A valine in a helix, just after a glycine and a proline, marks the site studied here on a bacterial nuclear transport factor 2 family protein. The binder is a 64-residue minibinder with two helices. All structures and effects on binding described here come from computational prediction, not from laboratory testing.

Target sequence: MDSVNCITTFYTAFARGDSAGMIACYHPDVTFRDPVFGELHGPEARGMWEMLLSGKSAELQVDFANVQSDADTGSADWTARYHFGKDRRPVVNEVHARFRFRDGLIYEHTDSFSSYRWARQALGPVGWLLGWTPFLRAKVRATARQKLTDYLSTCAPAP

Starting binder: SPIKYIMANLAIKVAILLIRKIIREYQEKKEENGSVTEEEKEEFRNRIRETIQSAIELIELILS

This is the structural model for those sequences.
């Protein structure tokens, strides 16, 4: 698969809420990394996208641009627009994605975004002053990973 | 861990400081203009409301 076409297919599926289409672009042994979850492997990475797109895909708006690749690596910029928390704070999260490919599939996927900028939007004025602290970032990660663990336990293999 | 209680207390103190700043800004605007419009009053009330909600959500996260 052409690497540009692979990245484009991935984000096109993301934008339409199609986690199966996203996962089809992944190598079985994929490694995913971002500031929230840290490092996820194989089933964890696939499950994360399934969890994030379950039930609420119509609210999430995804745009992407600046898709670039060579034979072994690629990149893209994408933006997620959604509302966070009980206060329903609007969040625009700007993400830079880097990819490494194997066998025409995404083998490594690294997302980067500003945790501080995210916290300013998602957590409001108090979060604006405290969002950069290692404690809060660690707490967010622990919470996100626990949600994923719980999700994966309910998706145990069917007979 | 005692750190989560320290951070929760810090969130409360930050919220109080932010609310005091909003109240000061309201008082300064009233002194400068002689009055504050109903739209401006609602904006100040909304900022206080948002600050309180921000603190509550953050404390819930810290203590979860």
């Amino acid at each position: 698969m052409d690497s540009v076409n692979c990245i484009t297919t991935f984000y096109t599926a993301f934008a339409r809420g199609d986690s199966a289409g996203m996962i089809a672009c992944y190598h079985p042994d994929v490694t995913f990394r971002d500031p929230v979850f840290g490092e996820l492997h194989g089933p964890e990475a696939r499950g994360m996208w399934e969890m994030l797109l379950s039930g609420k895909s119509a609210e999430l708006q995804v745009d992407f641009a600046n898709v670039q690749s060579d034979a072994d690596t690629g990149s893209a910029d994408w933006t997620a627009r959604y509302h966070f928390g009980k206060d329903r704070r609007p969040v625009v999260n700007e993400v830079h994605a880097r990819f490494r490919f194997r066998d025409g599939l995404i083998y490594e996927h690294t997302d980067s975004f500003s945790s501080y900028r995210w916290a300013r939007q998602a957590l409001g004025p108090v979060g604006w002053l405290l969002g950069w602290t290692p404690f809060l970032r660690a707490k967010v990660r622990a919470t996100a990973r626990q949600k994923l663990t719980d999700y994966l336990s309910t998706c145990a293999p069917a007979p | 861990s005692p750190i989560k209680y320290i951070m929760a207390n810090l969130a409360i103190k930050v919220a109080i400081l932010l609310i005091r700043k909003i109240i000061r800004e309201y008082q300064e605007k009233k002194e400068e203009n002689g009055s504050v419009t109903e739209e401006e009053k609602e904006e100040f009330r909304n900022r206080i409301r948002e600050t309180i909600q921000s603190a509550i959500e953050l404390i819930e996260l810290i203590l979860s």

At the start, the binder's first helix lies against target Pro125, Val126, Leu129, Leu130 and Phe135. Its second helix reaches from target Arg89 across Val126 to Lys139. Each variant is compared with the parent sequence, the best design up to that point.

## Variant 1

M7A+A15D+L58I is predicted to destabilize the complex. The variant has no reliable placement on the target, so only the parent's contacts can be read. There, binder Met7 rests on target Phe135, Ala15 grazes Val126, and Leu58 covers Val126, Gly127, Leu130 and Leu136. Shortening Met7 or placing a charge near the valine could each be costly, but the changes cannot be separated.

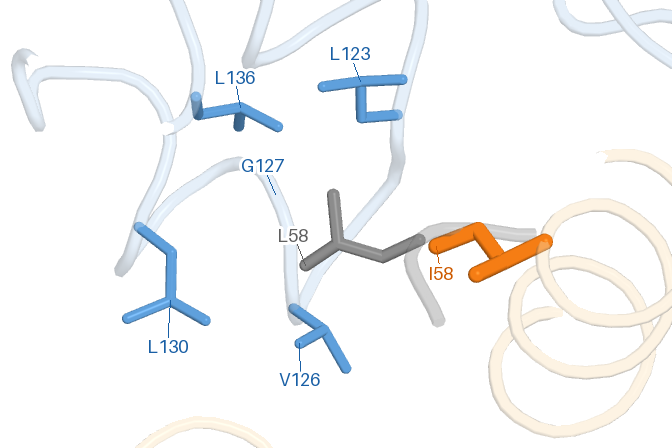
L58I laid onto the parent's pose near target Leu123, Val126, Leu130 and Leu136, with the old side chain gray, the new one orange and target residues blue. Here and below, any dashes link polar atoms that lie close in one sampled model; a bond that most other predictions lack is treated as absent in the text.

## Variant 2

Predicted affinity falls with A11V+L18E+S64A, and the binding mode becomes uncertain. In the parent, binder Leu18 sits against target Pro125, Val126 and Leu129, nonpolar neighbors that offer a glutamate no charge partner. That mismatch is a plausible cause, though Ala11 near target Leu130 and Ser64 near Lys139 change too.

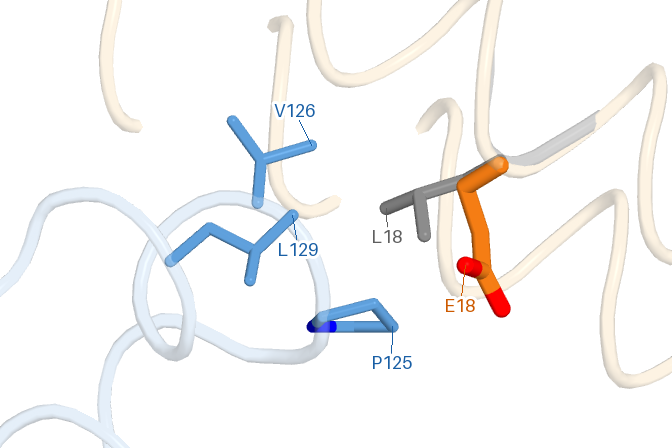
L18E laid onto the parent's pose beside target Pro125, Val126 and Leu129.

## Variant 3

A55G+E57D+L58R+S64G is predicted to weaken binding. No dependable pose emerges. Arginine at binder position 58 would bring a long, charged side chain into the hydrophobic patch around target Val126, Leu130 and Leu136. Glycine at position 55 may also loosen the second helix.

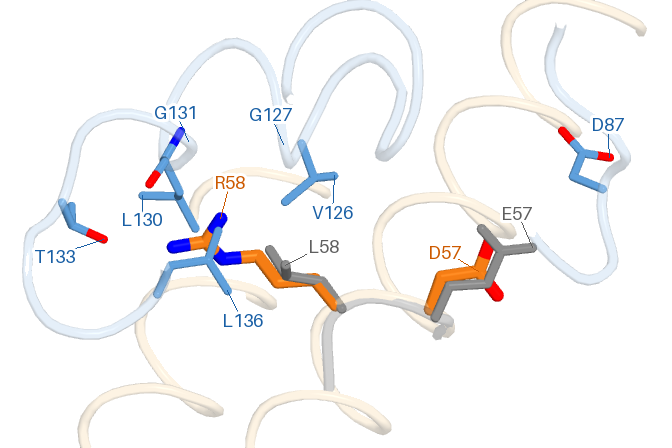
L58R and E57D laid onto the parent's pose near target Asp87, Val126, Leu130 and Leu136.

## Variant 4

With E50A+S54V+L58S, predicted affinity falls, and the binder's position is unresolved. In the parent, binder Ser54 hydrogen-bonds to the backbone of target Leu123 and Val126, using a hydroxyl that valine lacks. Serine at position 58 also removes most of a hydrophobic side chain, while Glu50, near target Arg89, loses its charge. Any of these could contribute.

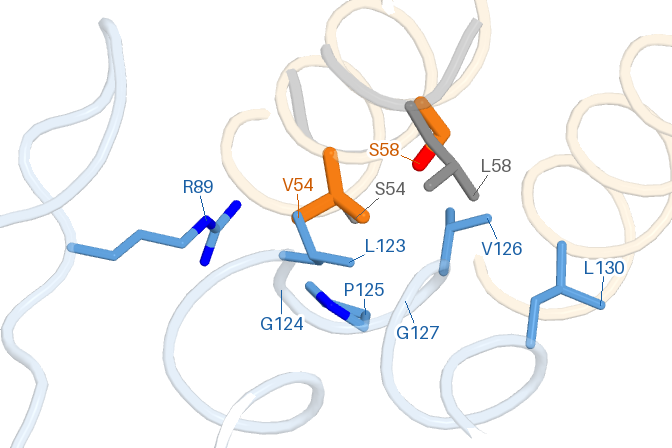
S54V and L58S laid onto the parent's pose among target Leu123, Gly124, Val126 and Leu130.

## Variant 5

L58I alone is predicted to stabilize the complex. Binder Ile58 keeps target Val126 and Gly127 but trades Leu130 and Leu136 for Leu123. Binder Glu50 also gains a salt bridge to target Arg89 and contact with Pro125. Isoleucine branches closer to the backbone than leucine, which may seat the helix better here. The loss in variant 1 therefore probably involves M7A or A15D. This variant becomes the parent sequence.

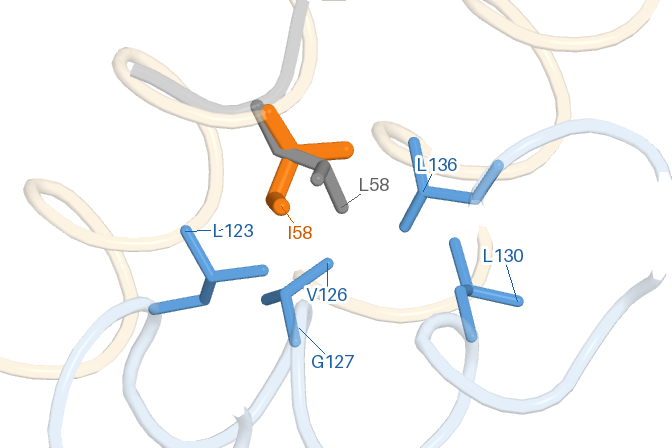
L58I among target Leu123, Val126, Gly127, Leu130 and Leu136.

## Variant 6

Predicted affinity rises with K4N+A11T+E57D. Binder Lys4 only brushes target Phe135, whereas Asn4 hydrogen-bonds to Lys139 and removes a positive charge from its vicinity. The shorter Asp57 keeps the salt bridge to target Arg89 and no longer presses on the like-charged Asp87, though it stays close. Thr11 remains peripheral. Binder Ile62 gains target Leu136 as Leu61 loses it, and Ser64 loses its bond to Lys139. All three changes are carried forward, with their separate effects unknown.

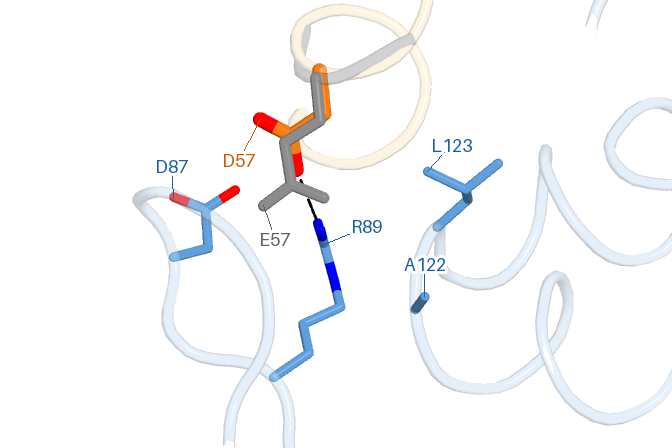
E57D near target Asp87, Arg89, Ala122 and Leu123.

## Variant 7

T11V+L18E+D57M is predicted to weaken binding sharply. Binder Glu18 retains target Leu129 but loses Pro125 and Val126. Met57 reaches target Leu123 at the expense of the Arg89 salt bridge, while Val11 stays marginal. Binder Ile3, Val14 and Gln53 also lose contacts. The likely lesson is that this site prefers a hydrophobic residue at 18 and an acid at 57, although neither is tested alone.

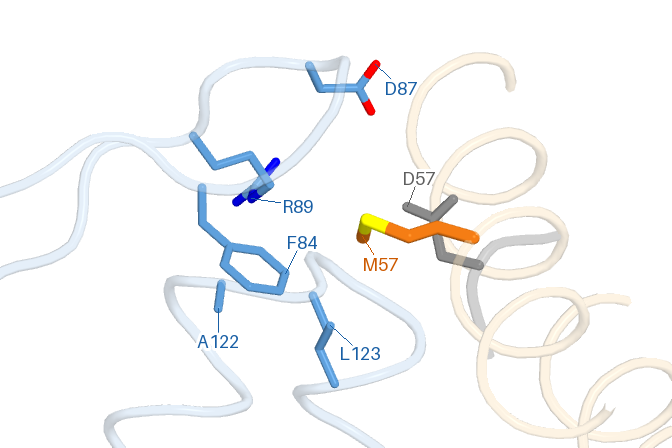
D57M near target Phe84, Asp87, Arg89 and Leu123.

## Variant 8

I3Y+D57E is predicted to destabilize the complex. Despite its ring, Tyr3 makes less contact with target Phe135 than isoleucine does. Glu57 keeps both the Arg89 salt bridge and the proximity to Asp87. Binder Glu60 gains a salt bridge to target Lys86 and Leu61 reaches Thr143, but Leu10 loses target Leu130 and Ile62 loses Leu136. The lost hydrophobic packing may outweigh the gains.

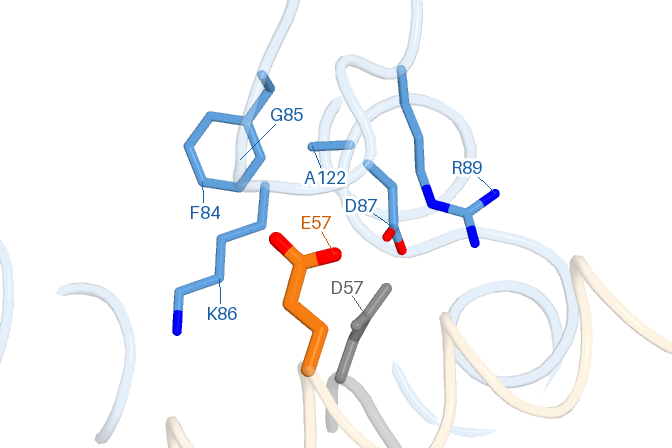
D57E near target Lys86, Asp87 and Arg89.

## Variant 9

Under N4V+D57E+L61V, predicted affinity falls steeply, leaving no convincing arrangement of the two chains. Valine at binder position 4 cannot make asparagine's hydrogen bond to target Lys139. At position 61, it may be too short to cover Lys139 and Val140 as leucine does. Glutamate again accompanies a loss at 57, without being isolated.

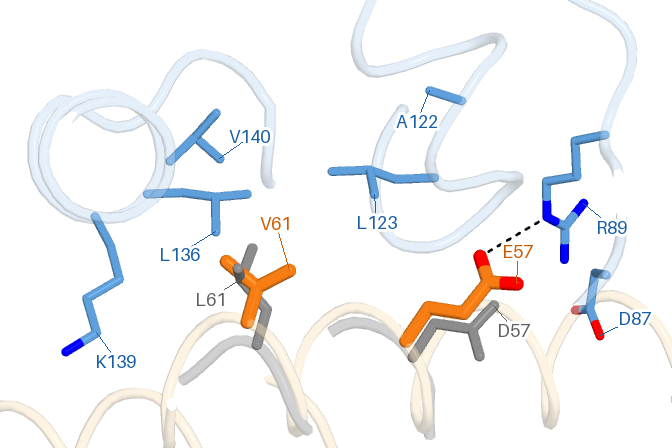
D57E and L61V near target Asp87, Arg89, Lys139 and Val140.

## Variant 10

N4K+A15Q+E50R+I62L is predicted to destabilize the complex severely. The pose is too uncertain to interpret. In the parent, binder Asn4 and Ile62 both engage target Lys139, and Ile62 also touches Phe135 and Leu136. Glu50 lies on target Pro125, and Ala15 is near Val126. Restoring a lysine near Lys139 could be unfavorable, but these contacts do not single out a cause.

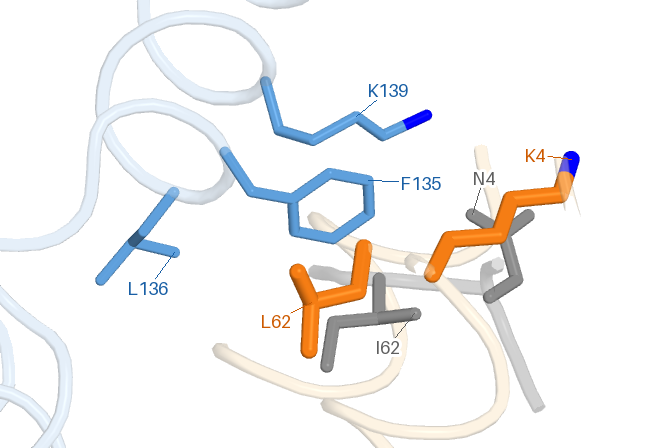
I62L and N4K near target Phe135, Leu136 and Lys139.

## Variant 11

V14L+S54G is predicted to weaken binding greatly, and the binder finds no well-defined position. Both changes adjoin target Val126. Binder Val14 fits against Val126, Leu129 and Leu130, where a longer leucine may crowd the surface. Glycine at 54 removes the hydroxyl that suits the target's backbone and makes the helix more flexible.

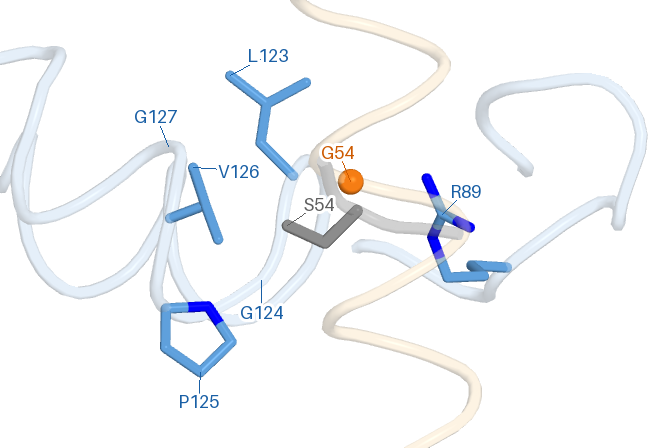
S54G beside target Leu123, Gly124, Pro125 and Val126.

## Variant 12

Predicted affinity falls far below the parent's with E50M+I58K. No trustworthy complex is modelled. Binder Ile58 lies among target Leu123, Val126 and Leu136, where lysine would give up water without gaining an acidic partner. This agrees with the variants carrying arginine or serine there, although replacing Glu50 beside target Pro125 may contribute.

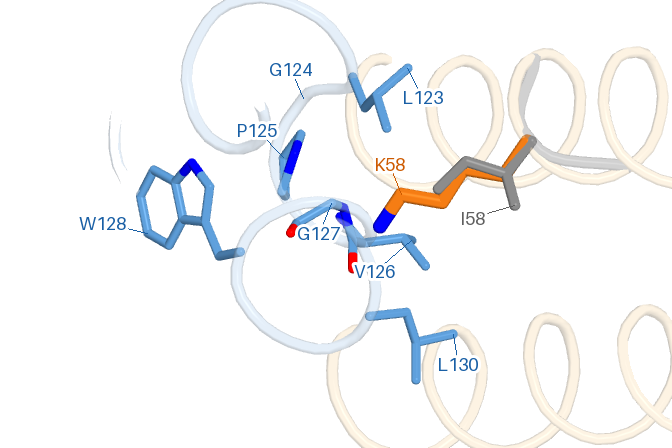
I58K laid onto the parent's pose near target Leu123, Val126, Gly127 and Leu130.

## Variant 13

M7F+E50S+L61I+I62V is predicted to strengthen binding. Binder Met7 touches only target Phe135, whereas Phe7 spans Leu130, Phe135 and Leu136. The smaller Val62 keeps Phe135 but releases Leu136 and Lys139, so the new ring may be filling space it vacates. Ile61 preserves contact with target Lys139 and Val140, and Ser50 exchanges Pro125 contact for a backbone hydrogen bond with Arg89.

Binder Thr11 now meets target Leu130, Arg49 pairs with Asp87, and Asp57 is no longer close to that acid. Both packing and charge pairing may help, and the whole set enters the parent sequence.

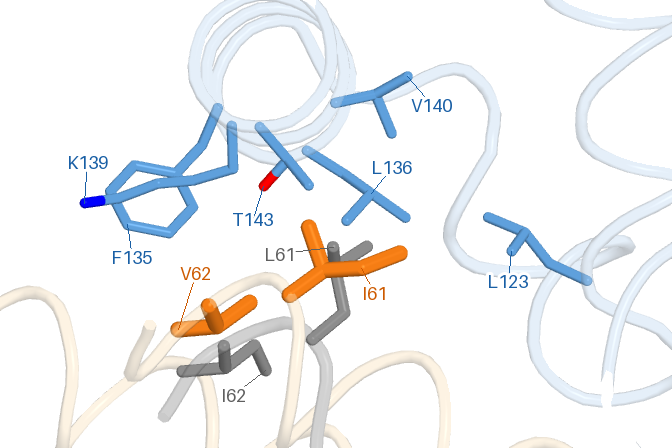
L61I and I62V near target Phe135, Leu136, Lys139 and Val140.

## Variant 14

Q53K+A55R+I61L+V62M is predicted to destabilize the complex heavily. Its geometry cannot be assigned with confidence. Lysine at binder position 53 might seem suited to target Asp87, but arginine at 55 adds charge near the nonpolar Val126, and methionine at 62 could compete with binder Phe7 for room beside target Phe135. Leu61, present in earlier parents, is a less likely cause.

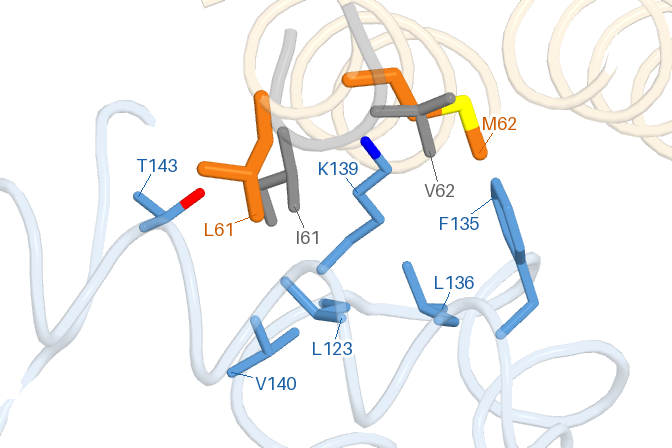
I61L and V62M laid onto the parent's pose near target Phe135, Leu136, Lys139 and Val140.

## Variant 15

I3K+I6A is predicted to stabilize the complex. Binder Lys3 touches target Phe135 as isoleucine does, presumably through its hydrocarbon stem. Position 6 has no consistent target contact before or after. The contacts do not explain the gain, and both changes are kept.

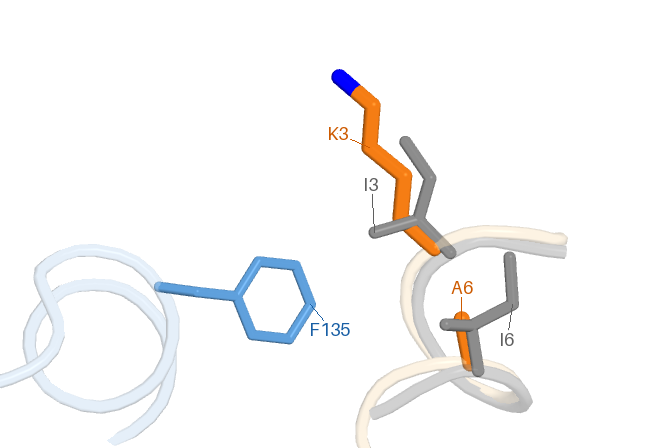
I3K and I6A shown with target Phe135.

## Variant 16

With V14Y+S54L, predicted affinity falls drastically, and no credible pose remains. Both changes add bulk where small binder residues meet target Val126. Tyrosine may not fit in Val14's place beside Leu129 and Leu130, and leucine cannot reproduce Ser54's hydrogen bonds to the target backbone. Valine, glycine and leucine at 54 all accompany losses, which suggests that both serine's size and its hydroxyl matter.

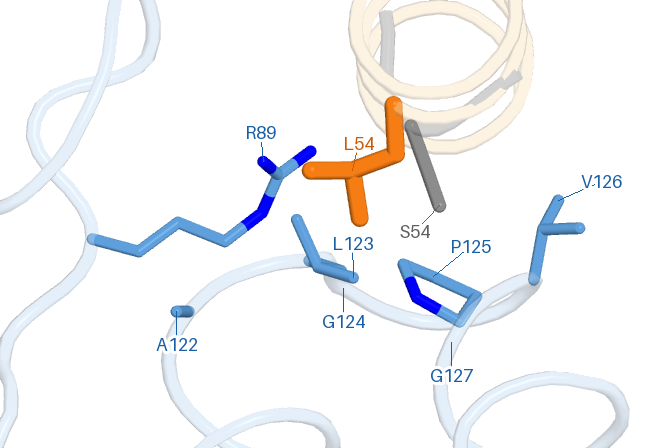
S54L laid onto the parent's pose beside target Leu123, Gly124, Pro125 and Val126.

## Variant 17

S50R+Q53L+A55M is predicted to strengthen binding. Binder Arg50 gives up the backbone bond with target Arg89 and only skims Asp87 and Pro125. Leu53 keeps glutamine's contact with Asp87, and Met55 stays at the edge of Val126.

The gains appear nearby: binder Ile56 meets target Lys86, while Asp57 touches Gly85 and hydrogen-bonds to the Lys86 backbone. Binder Asn4 loses target Lys139, and Val62 loses Phe135. A closer fit against the Lys86 loop may explain the result. Arg50 also appears in variant 10, so its value may depend on context. These changes are retained.

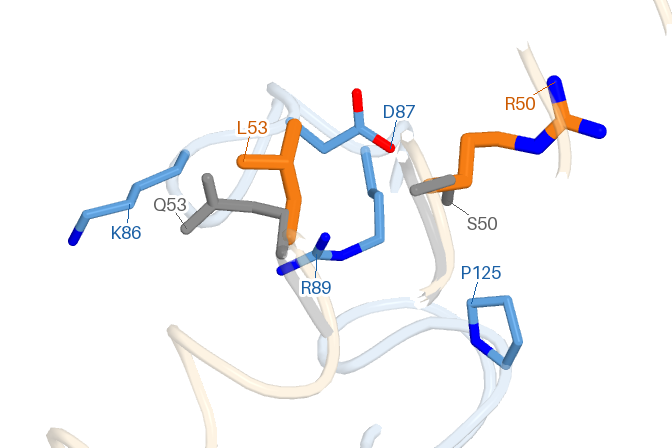
Q53L and S50R near target Lys86, Asp87, Arg89 and Pro125.

## The resulting design

Variant 17 is the best design overall. It combines the changes of variants 5, 6, 13, 15 and 17, has a confidently modelled interface, and is predicted to bind far more strongly than the starting binder.

Final binder: SPKNYAFANLTIKVAILLIRKIIREYQEKKEENGSVTEEEKEEFRNRIRRTILSMIDIIEIVLS

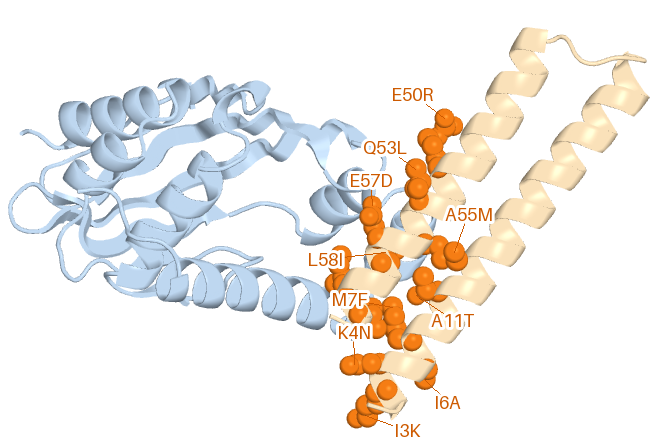
The final complex, with the target pale blue, the binder pale orange and side chains that differ from the start as orange spheres.

## What this target wants

The predictions favor a hydrophobic binder face fitted around target Val126 and Leu130. On the first helix, this means compact Val14, nonpolar Leu18, support from Leu10 and Thr11, and aromatic Phe7 reaching toward target Phe135 and Leu136. On the second, they favor Ser54 for hydrogen bonds to the target backbone, Ile58 against Leu123, Val126 and Leu136, and Ile61 against Lys139 and Val140.

Beside this patch, the predictions favor complementary charges. Binder Asp57 pairs with target Lys86 and Arg89, Glu60 with Lys86, and Arg49 with Asp87. Binder positions 3 and 50 accept more varied chemistry.

They disfavor variants with charge at binder position 18, charged or polar residues at 58, extra bulk at 14, a replacement for Ser54, or loss of the acid at 57. Only L58I is tested alone, so the other preferences are inferred from combined changes and modelled contacts.